Interviewer: The target is a Type I restriction enzyme R protein N-terminal domain-containing protein from Bacteroidota: MIPLNLPSFDIKLQGTREHPRIFDILRRRYISLTPEEWVRQSFIHYLIHHLGYPSTLLANEISLKVGQKTLRADSVLFNQSLQPRMIIEYKAPTIEITQKVFDQISAYNLLLHADYLIVSNGMKHYCCKMDYIGKKYLFLDHIPRYEEL

The starting design is a 68-residue minibinder: MKFEIKDDDDNAIEVLKEIFKILESNSSKKDLKKAEKVLKKLEKRYKDNPQIQLRVEILFDKLYRAMQ

Here is the predicted structure of the unmutated complex.
């Protein structure tokens, strides 16, 4: 697998060369391994093991249907009241992260009203804090630890 | 078990919080099935409310993990 700009984790791999699979620690099952999925699982391990995020408050692949629209959040952090705190979007390591990606995630965050937005391709990691009063988002210089939220 | 669903968002959120507590406490298969029925009712009743739909989807994810 391509090396990421993240610590190494004991991520379980399975399957064949033609149909490789990766263990999703949140959904507790093997799923198809893609470059984006490699980023997601590595980033989820990073949040849990280095940044103190409780695994019970994280979810992967949440699909939301509102009226005729279907939206998918790649990962969501929520609090004990089930309020979304953070939305995370992943890209394959070769995909450049641009302002357009943040415009897209912030647009669908209008429905979720999360406080933090993260985009990662495993090489670069960006975090914004929403400023709803100022109608903008502010880039942070690091991915916050769970206790900073 | 039967949850009484009132026609307001605050009541629906309180029911969802109670389901979350049940899912965190190593509940019986009977309680998990009851929670599933309530979640399906809330999903249908509040299909145009994104905050309730989000909570329903999060709890379905946790419910199905507990049933495995």
């Amino acid at each position: 697998m391509i090396p990421l700009n993240l610590p190494s984790f004991d991520i379980k791999l399975q399957g064949t060369r033609e149909h490789p699979r990766i263990f999703d620690i949140l959904r507790r099952r093997y799923i198809s391994l893609t470059p984006e999925e490699w980023v997601r699982q590595s980033f989820i391990h990073y949040l849990i093991h280095h940044l103190g995020y409780p695994s019970t408050l994280l979810a992967n692949e949440i699909s939301l249907k509102v009226g005729q629209k279907t939206l998918r959040a790649d990962s969501v952090l929520f609090n004990q009241s089930l309020q979304p705190r953070m939305i995370i979007e992943y890209k394959a390591p070769t995909i450049e992260i641009t302002q357009k990606v943040f415009d897209q995630i912030s647009a669908y965050n209008l429905l979720l009203h999360a406080d933090y937005l993260i985009v990662s391709n495993g090489m670069k990691h960006y975090c914004c804090k929403m400023d709803y009063i100022g109608k903008k988002y502010l880039f942070l210089d690091h991915i916050p630890r769970y206790e900073e939220l | 078990m039967k949850f009484e669903i009132k026609d307001d968002d605050d009541n629906a959120i309180e029911v969802l919080k109670e389901i979350f507590k049940i899912l965190e406490s190593n509940s019986s298969k009977k309680d998990l099935k009851k929670a599933e029925k309530v979640l399906k009712k809330l999903e249908k009743r509040y299909k145009d409310n994104p905050q309730i739909q989000l909570r329903v989807e999060i709890l379905f994810d946790k419910l199905y993990r507990a049933m495995q």

Where do they meet?

Designer: At a hydrophobic patch including the target's Leu57, Phe78, Leu82, Pro84 and Leu112. The binder covers it with Phe20 from helix 1 and Leu54, Ile58 and Leu59 from helix 3, while its Gln51, Lys62 and Arg65 hydrogen-bond to target backbone. All structures and outcomes here are computed, without experimental confirmation.

Interviewer: For the first round, is Phe20→Ile + Gln53→Thr stronger, weaker or unchanged?

Designer: Much weaker, by prediction. Phe20 lies against the target's Leu57, Phe78, Gln80 and Leu82, while binder Gln53 only grazes the target. No reliable pose emerges. Losing the ring is a plausible cause, though the mutations aren't separated.

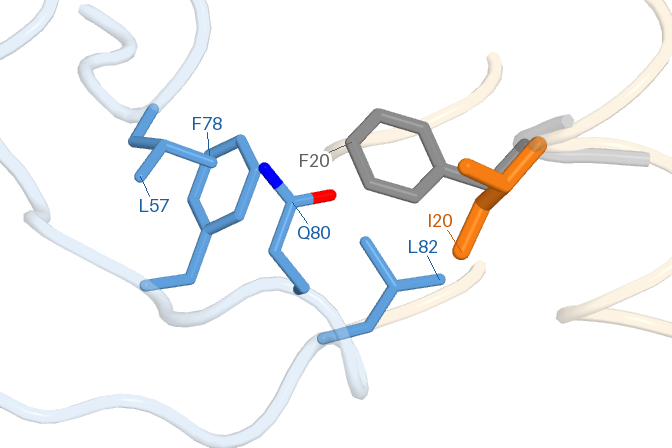
Phe20→Ile overlaid on the earlier pose, with the old side chain gray, the new one orange, and target Leu57, Phe78, Gln80 and Leu82 blue. Throughout, dashed lines are the polar contacts of just the one model drawn; the text goes by what most predictions agree on, which may be fewer bonds.

Interviewer: Is Ile58→Phe worth making?

Designer: Probably, yes. A large gain in binding is predicted. Isoleucine rests on the target's Phe78; phenylalanine also reaches its Leu57, Ala59 and Leu82, apparently filling spare hydrophobic space. Binder Leu54 gains contacts too. This becomes the working design, the base for further mutations until something beats it.

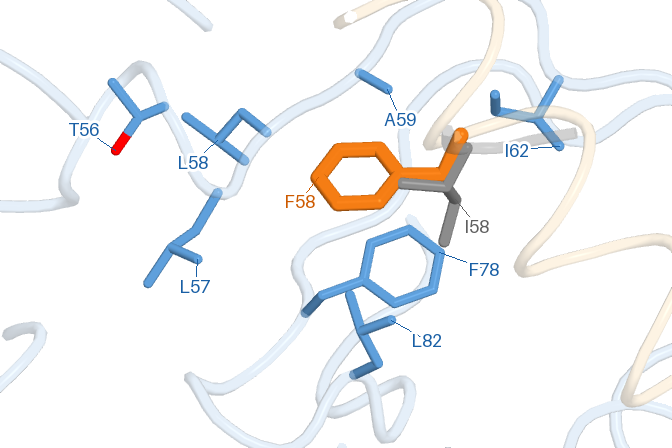
Ile58→Phe among target Leu57, Ala59, Phe78 and Leu82.

Interviewer: Is complex formation favoured or disfavoured by Phe20→Ile + Asp48→Asn + Leu54→Ala?

Designer: Strongly disfavoured, as modelled. Ile20 keeps only the target's Leu82, and Ala54 hardly reaches target Leu64, Phe78, Pro84 and Leu112, which leucine covers. Loop position 48 is peripheral either way, so thinner hydrophobic packing seems the likelier cause.

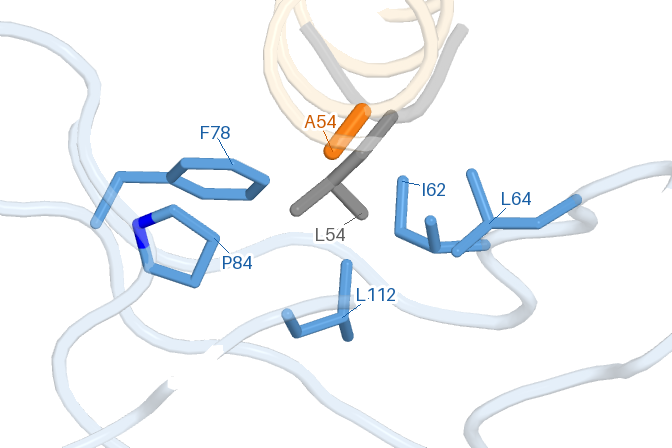
Leu54→Ala beside target Leu64, Phe78, Pro84 and Leu112.

Interviewer: How does Lys17→Glu + Glu57→Arg change binding?

Designer: It sharply erodes predicted binding. Both positions keep their target partners, Ser81 and Ile62 respectively, so direct contacts don't explain why these charge reversals hurt. Binder Arg65 does lose its packing against target Leu26 and approach target Arg28, which may repel it.

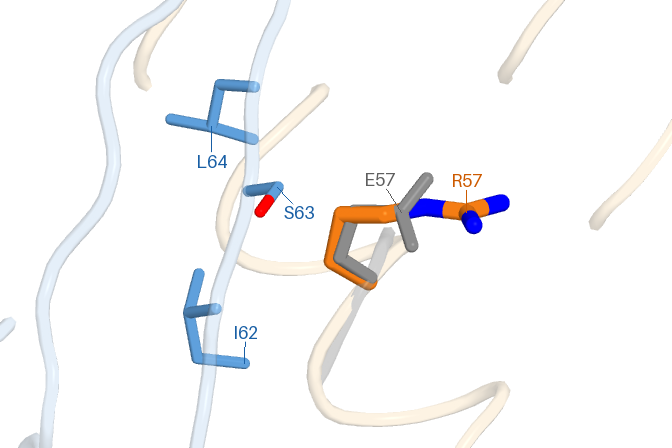
Glu57→Arg beside target Ile62, Ser63 and Leu64.

Interviewer: Does Phe20→Tyr make this a weaker binder?

Designer: Yes, it is predicted to be weaker. The ring keeps the target's Leu82 but loses its Leu57 and Gln80. The only addition is a hydroxyl, which presumably fits poorly against this largely nonpolar surface.

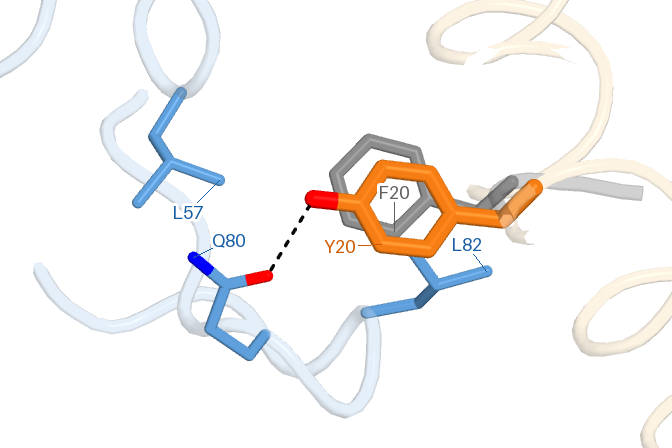
Phe20→Tyr beside target Leu57, Gln80 and Leu82.

Interviewer: How would you sort Leu16→Ala + Pro50→Glu + Phe58→Leu: stronger, weaker or no change?

Designer: Far weaker in the prediction. Leu58 misses the target's Leu57 and Ala59, which the ring reaches. Glu50 gives up target Leu111 and bonds to the backbone of target Gly67, while binder position 16 stays marginal. The pose also shifts, breaking binder Gln51's hydrogen bond, so blame is hard to assign.

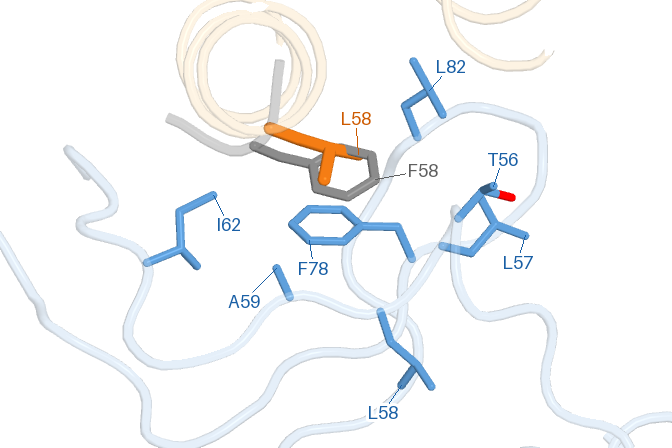
Phe58→Leu among target Leu57, Ala59, Phe78 and Leu82.

Interviewer: What about Glu24→Val + Gln68→Asn? Worth it?

Designer: Probably, since binding is predicted to rise. On helix 1, Glu24 only brushes the target's Gln80, whereas valine settles against target Thr56, whose methyl group may suit a nonpolar neighbour. The binder's terminal residue loses its faint contact, and its Glu57 gains a hydrogen bond to the backbone of target Ser63. Both mutations join the working design.

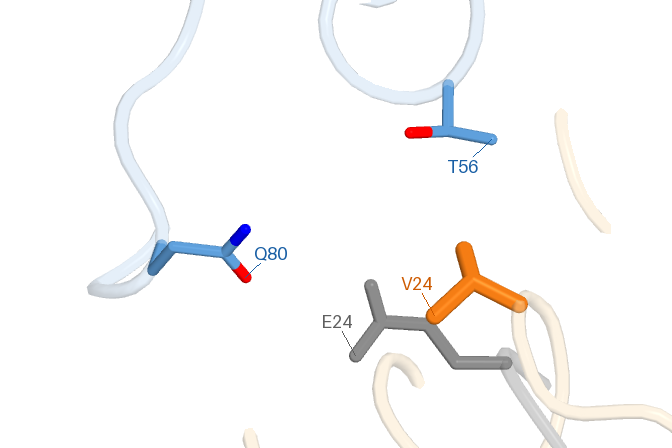
Glu24→Val near target Thr56 and Gln80.

Interviewer: Does Phe3→Leu + Phe58→Pro + Asp61→Asn favour or disfavour the complex?

Designer: The prediction heavily disfavours it, with no dependable pose. Binder Phe3 and Asp61 have little or no target contact beforehand, but Phe58 is central. Proline there removes the ring and probably distorts helix 3, since it cannot donate a backbone hydrogen bond.

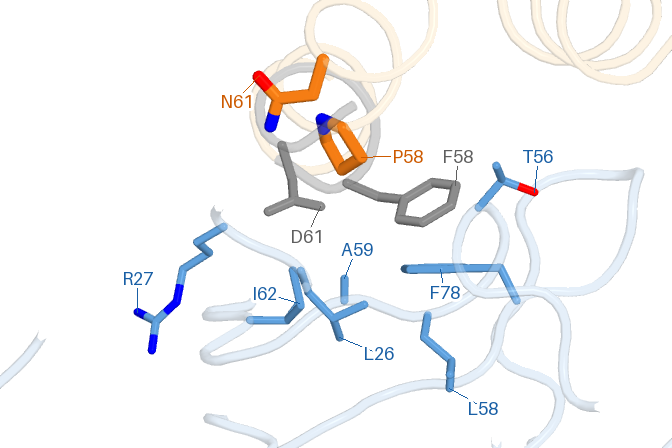
Phe58→Pro + Asp61→Asn near target Leu26, Arg27, Ala59 and Phe78.

Interviewer: Briefly, what does Phe20→Leu + Arg55→Gly + Glu57→Gly do to binding?

Designer: It greatly reduces modelled binding. Leu20 only skims the target's Leu57 and Leu82. The glycines give up packing and hydrogen bonds at target Leu82 and Ser63, and the binder shifts. Glycine's flexibility may also loosen helix 3.

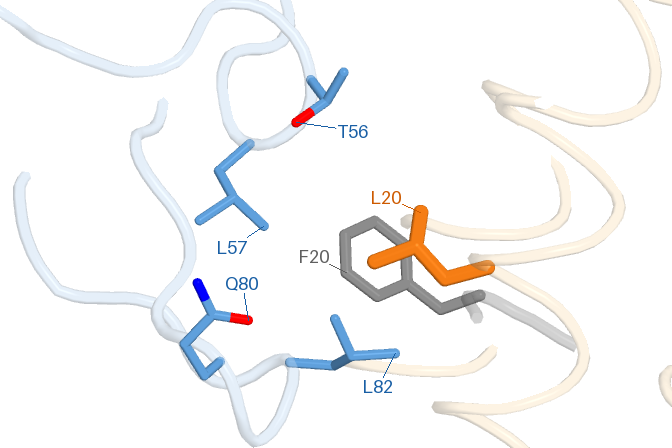
Phe20→Leu beside target Thr56, Leu57 and Leu82.

Interviewer: Does Phe20→Trp + Arg55→Gln + Arg65→Lys weaken binding?

Designer: Yes, predicted binding is much weaker. In the working design, Phe20 and Arg55 both lean on target Leu82, and Arg65 hydrogen-bonds to target Ser55 and Arg28. Tryptophan may be too bulky, or the arginines' replacements too short, but without a credible pose that is conjecture.

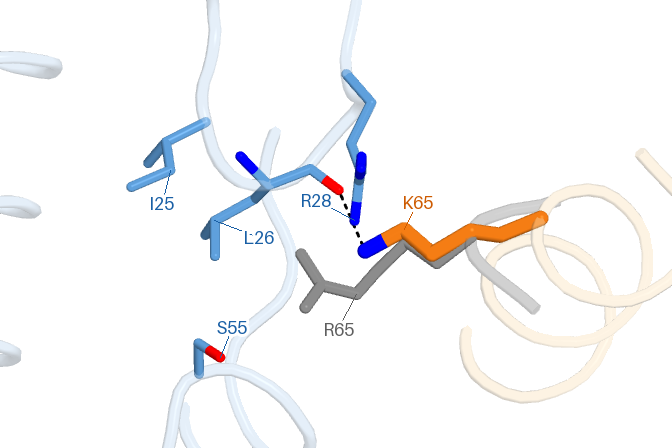
Arg65→Lys near target Ile25, Leu26, Arg28 and Ser55.

Interviewer: Which bin for Phe20→Met + Asp61→Glu: stronger, weaker or unchanged?

Designer: Weaker, as computed. The longer Glu61 forms a salt bridge with target Arg29, but Met20 loses target Leu57, and binder Lys17, Val24 and Leu54 each lose some packing. A flexible chain seems a poor substitute for the ring.

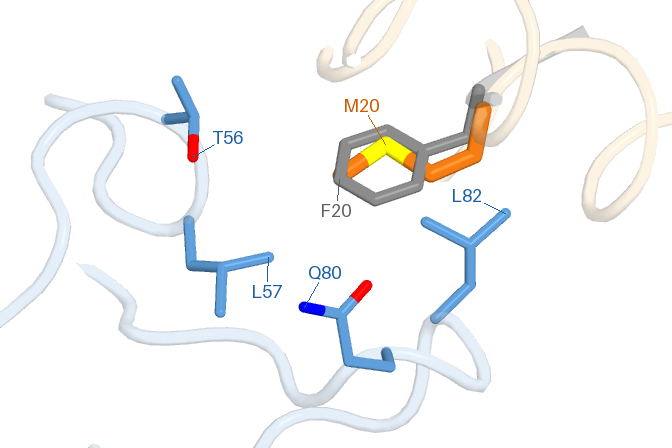
Phe20→Met beside target Thr56, Leu57 and Leu82.

Interviewer: Would Glu57→Asp + Asp61→Glu be worthwhile?

Designer: Not for binding; essentially no change is expected. Asp57 keeps the bond to target Ser63 but no longer rests on target Ile62. Glu61 again pairs with the target's Arg29 and also meets its Arg27. The effects may cancel, or both may be small. The working design stands.

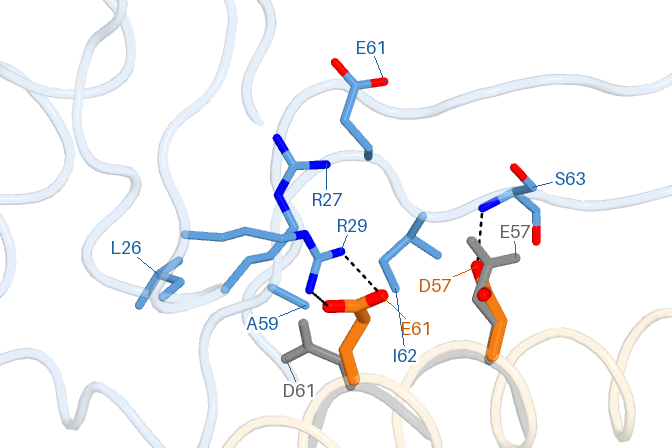
Glu57→Asp + Asp61→Glu near target Arg27, Arg29, Ile62 and Ser63.

Interviewer: Is the complex favoured or disfavoured by Lys17→Leu + Asp61→Lys + Arg65→Tyr?

Designer: Favoured, according to the prediction. Leu17 keeps lysine's contacts with target Ser81 and Leu82. Where aspartate scarcely touches, Lys61 bonds to the backbone of target Glu61 and lies along target Ile62. Tyr65 retains the packing and backbone hydrogen bond with target Arg28, dropping a bond to target Ser55 but plausibly relieving repulsion between positive charges. All three enter the working design together.

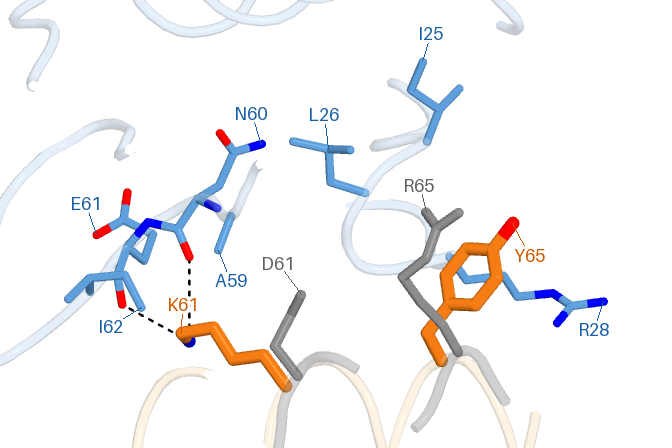
Asp61→Lys + Arg65→Tyr near target Arg28, Glu61 and Ile62.

Interviewer: In short, how does Leu17→Phe + Arg55→Leu + Tyr64→Asn affect binding?

Designer: It severely erodes predicted binding and leaves the pose uncertain. Leucine cannot reproduce Arg55's hydrogen bond to the backbone of target Ser81, and Phe17 might crowd that same loop. Binder Tyr64 has only glancing contacts. Any of the three could contribute.

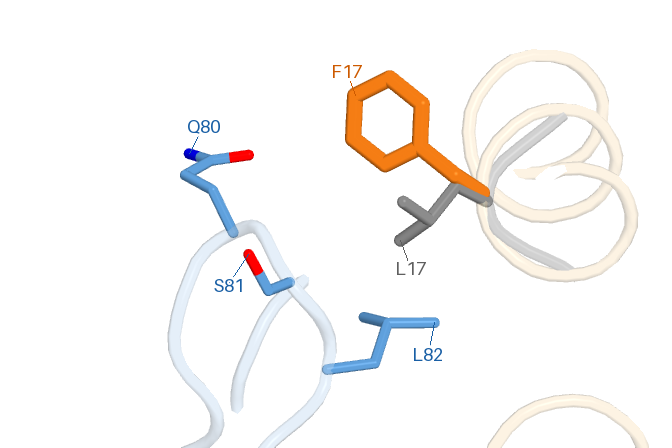
Leu17→Phe overlaid on the earlier pose beside target Gln80, Ser81 and Leu82.

Interviewer: Is the binder weaker with Pro50→Tyr + Leu54→Ile + Tyr65→Arg?

Designer: Yes, far weaker by prediction, with no trustworthy placement. Pro50 is by now marginal to the interface, but Leu54 sits on target Phe78, Pro84 and Leu112, and Tyr65 on target Arg28. Altered shape or restored charge could matter; this round cannot distinguish them.

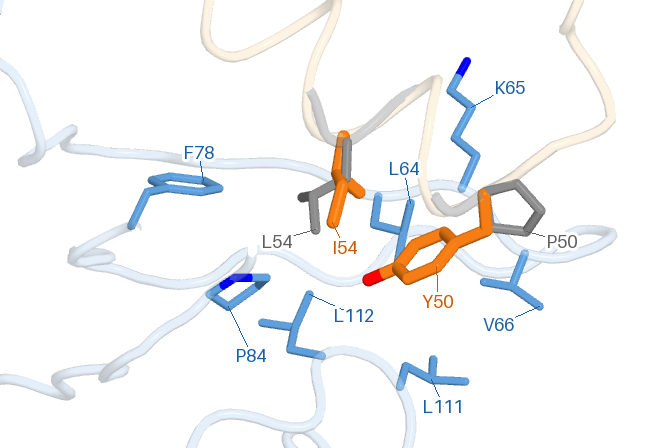
Pro50→Tyr + Leu54→Ile overlaid on the earlier pose near target Leu64, Phe78, Pro84 and Leu112.

Interviewer: And Tyr65→Arg alone: stronger, weaker or no change?

Designer: Much weaker, as modelled, and again no pose is convincing. The mutation returns a positive charge beside target Arg28. Earlier designs tolerate Arg65, so context matters: perhaps the repulsion costs more now that binder position 61 is lysine instead of aspartate.

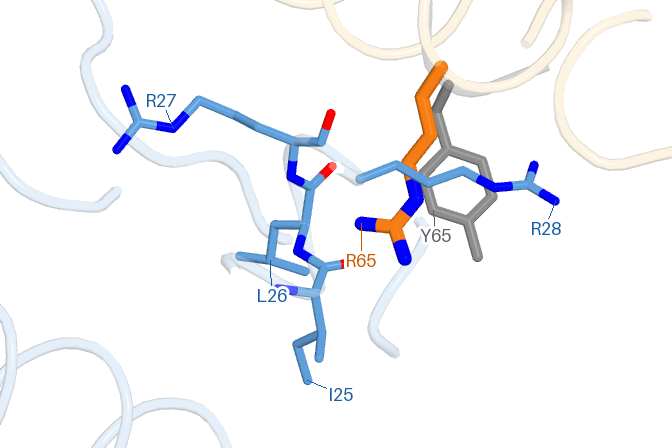
Tyr65→Arg overlaid on the earlier pose beside target Ile25, Leu26, Arg27 and Arg28.

Interviewer: Is Leu54→Ile + Asn68→Tyr worth a try?

Designer: Probably not; binding is predicted to fall. Ile54 keeps target Phe78, Pro84 and Leu112, and Tyr68 finds no lasting partner, so their own contacts explain little. Binder Tyr65 does lose its backbone hydrogen bond to target Arg28, which may contribute.

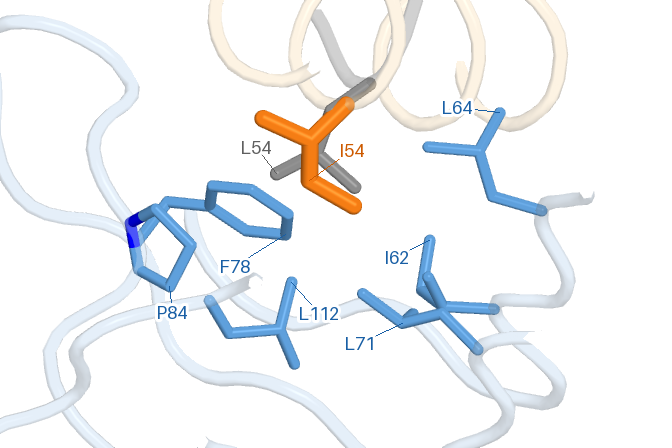
Leu54→Ile among target Phe78, Pro84 and Leu112.

Interviewer: Does Lys61→Ser + Lys62→Leu favour or disfavour complex formation?

Designer: It is predicted to disfavour it strongly, leaving no settled pose. Lys61 bonds to target backbone at Glu61, and Lys62 does so at Ser55, Thr56 and Leu58. Serine is probably too short, and leucine's side chain cannot hydrogen-bond.

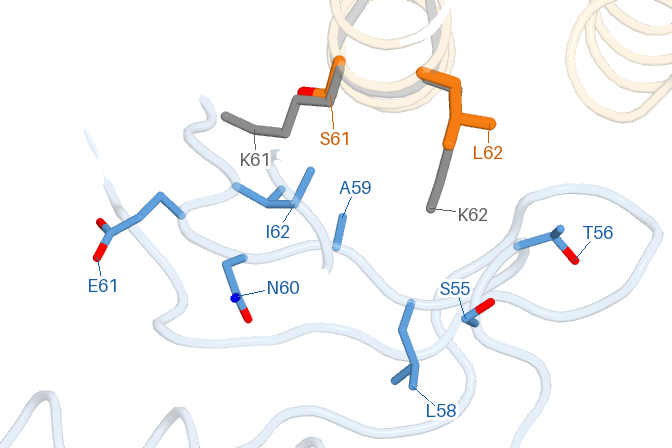
Lys61→Ser + Lys62→Leu overlaid on the earlier pose near target Ser55, Thr56, Leu58 and Glu61.

Interviewer: Which design comes out best overall?

Designer: The one carrying Lys17→Leu + Glu24→Val + Ile58→Phe + Asp61→Lys + Arg65→Tyr + Gln68→Asn. It has a confidently modelled interface and is predicted to bind far better than the start: MKFEIKDDDDNAIEVLLEIFKILVSNSSKKDLKKAEKVLKKLEKRYKDNPQIQLRVEFLFKKLYYAMN

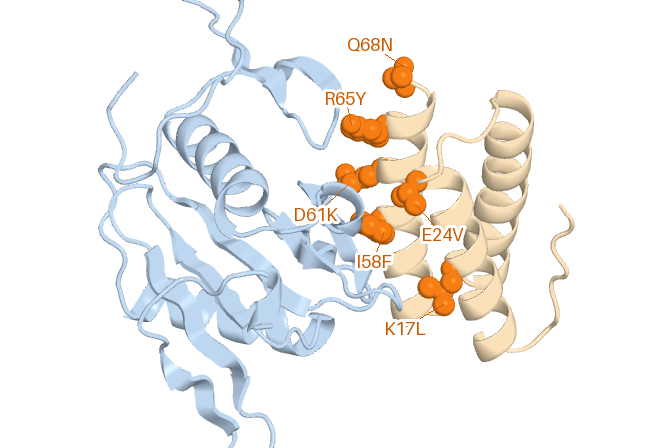
The final complex, with the target pale blue, the binder pale orange, and side chains that differ from the start as orange spheres.

Interviewer: So what does this target want from a binder?

Designer: The predictions favour a well-filled hydrophobic centre. Binder Phe58, the clearest single gain, covers the target's Leu57, Ala59, Ile62, Phe78 and Leu82. The binder's Phe20 and Leu54 flank it, with nonpolar Leu17, Val24 and Leu59 extending the contact.

Around that centre, they favour polar side chains that reach target backbone, namely binder Arg55, Glu57, Lys61 and Lys62, plus a neutral Tyr65 against target Arg28.

They argue against tyrosine at binder position 20 and, in the final setting, arginine at 65. Other replacements for Phe20, smaller residues at 54 or 58, proline or glycine within helix 3, and removal of those backbone-bonding groups also fare badly, though that evidence comes mostly from combined mutations.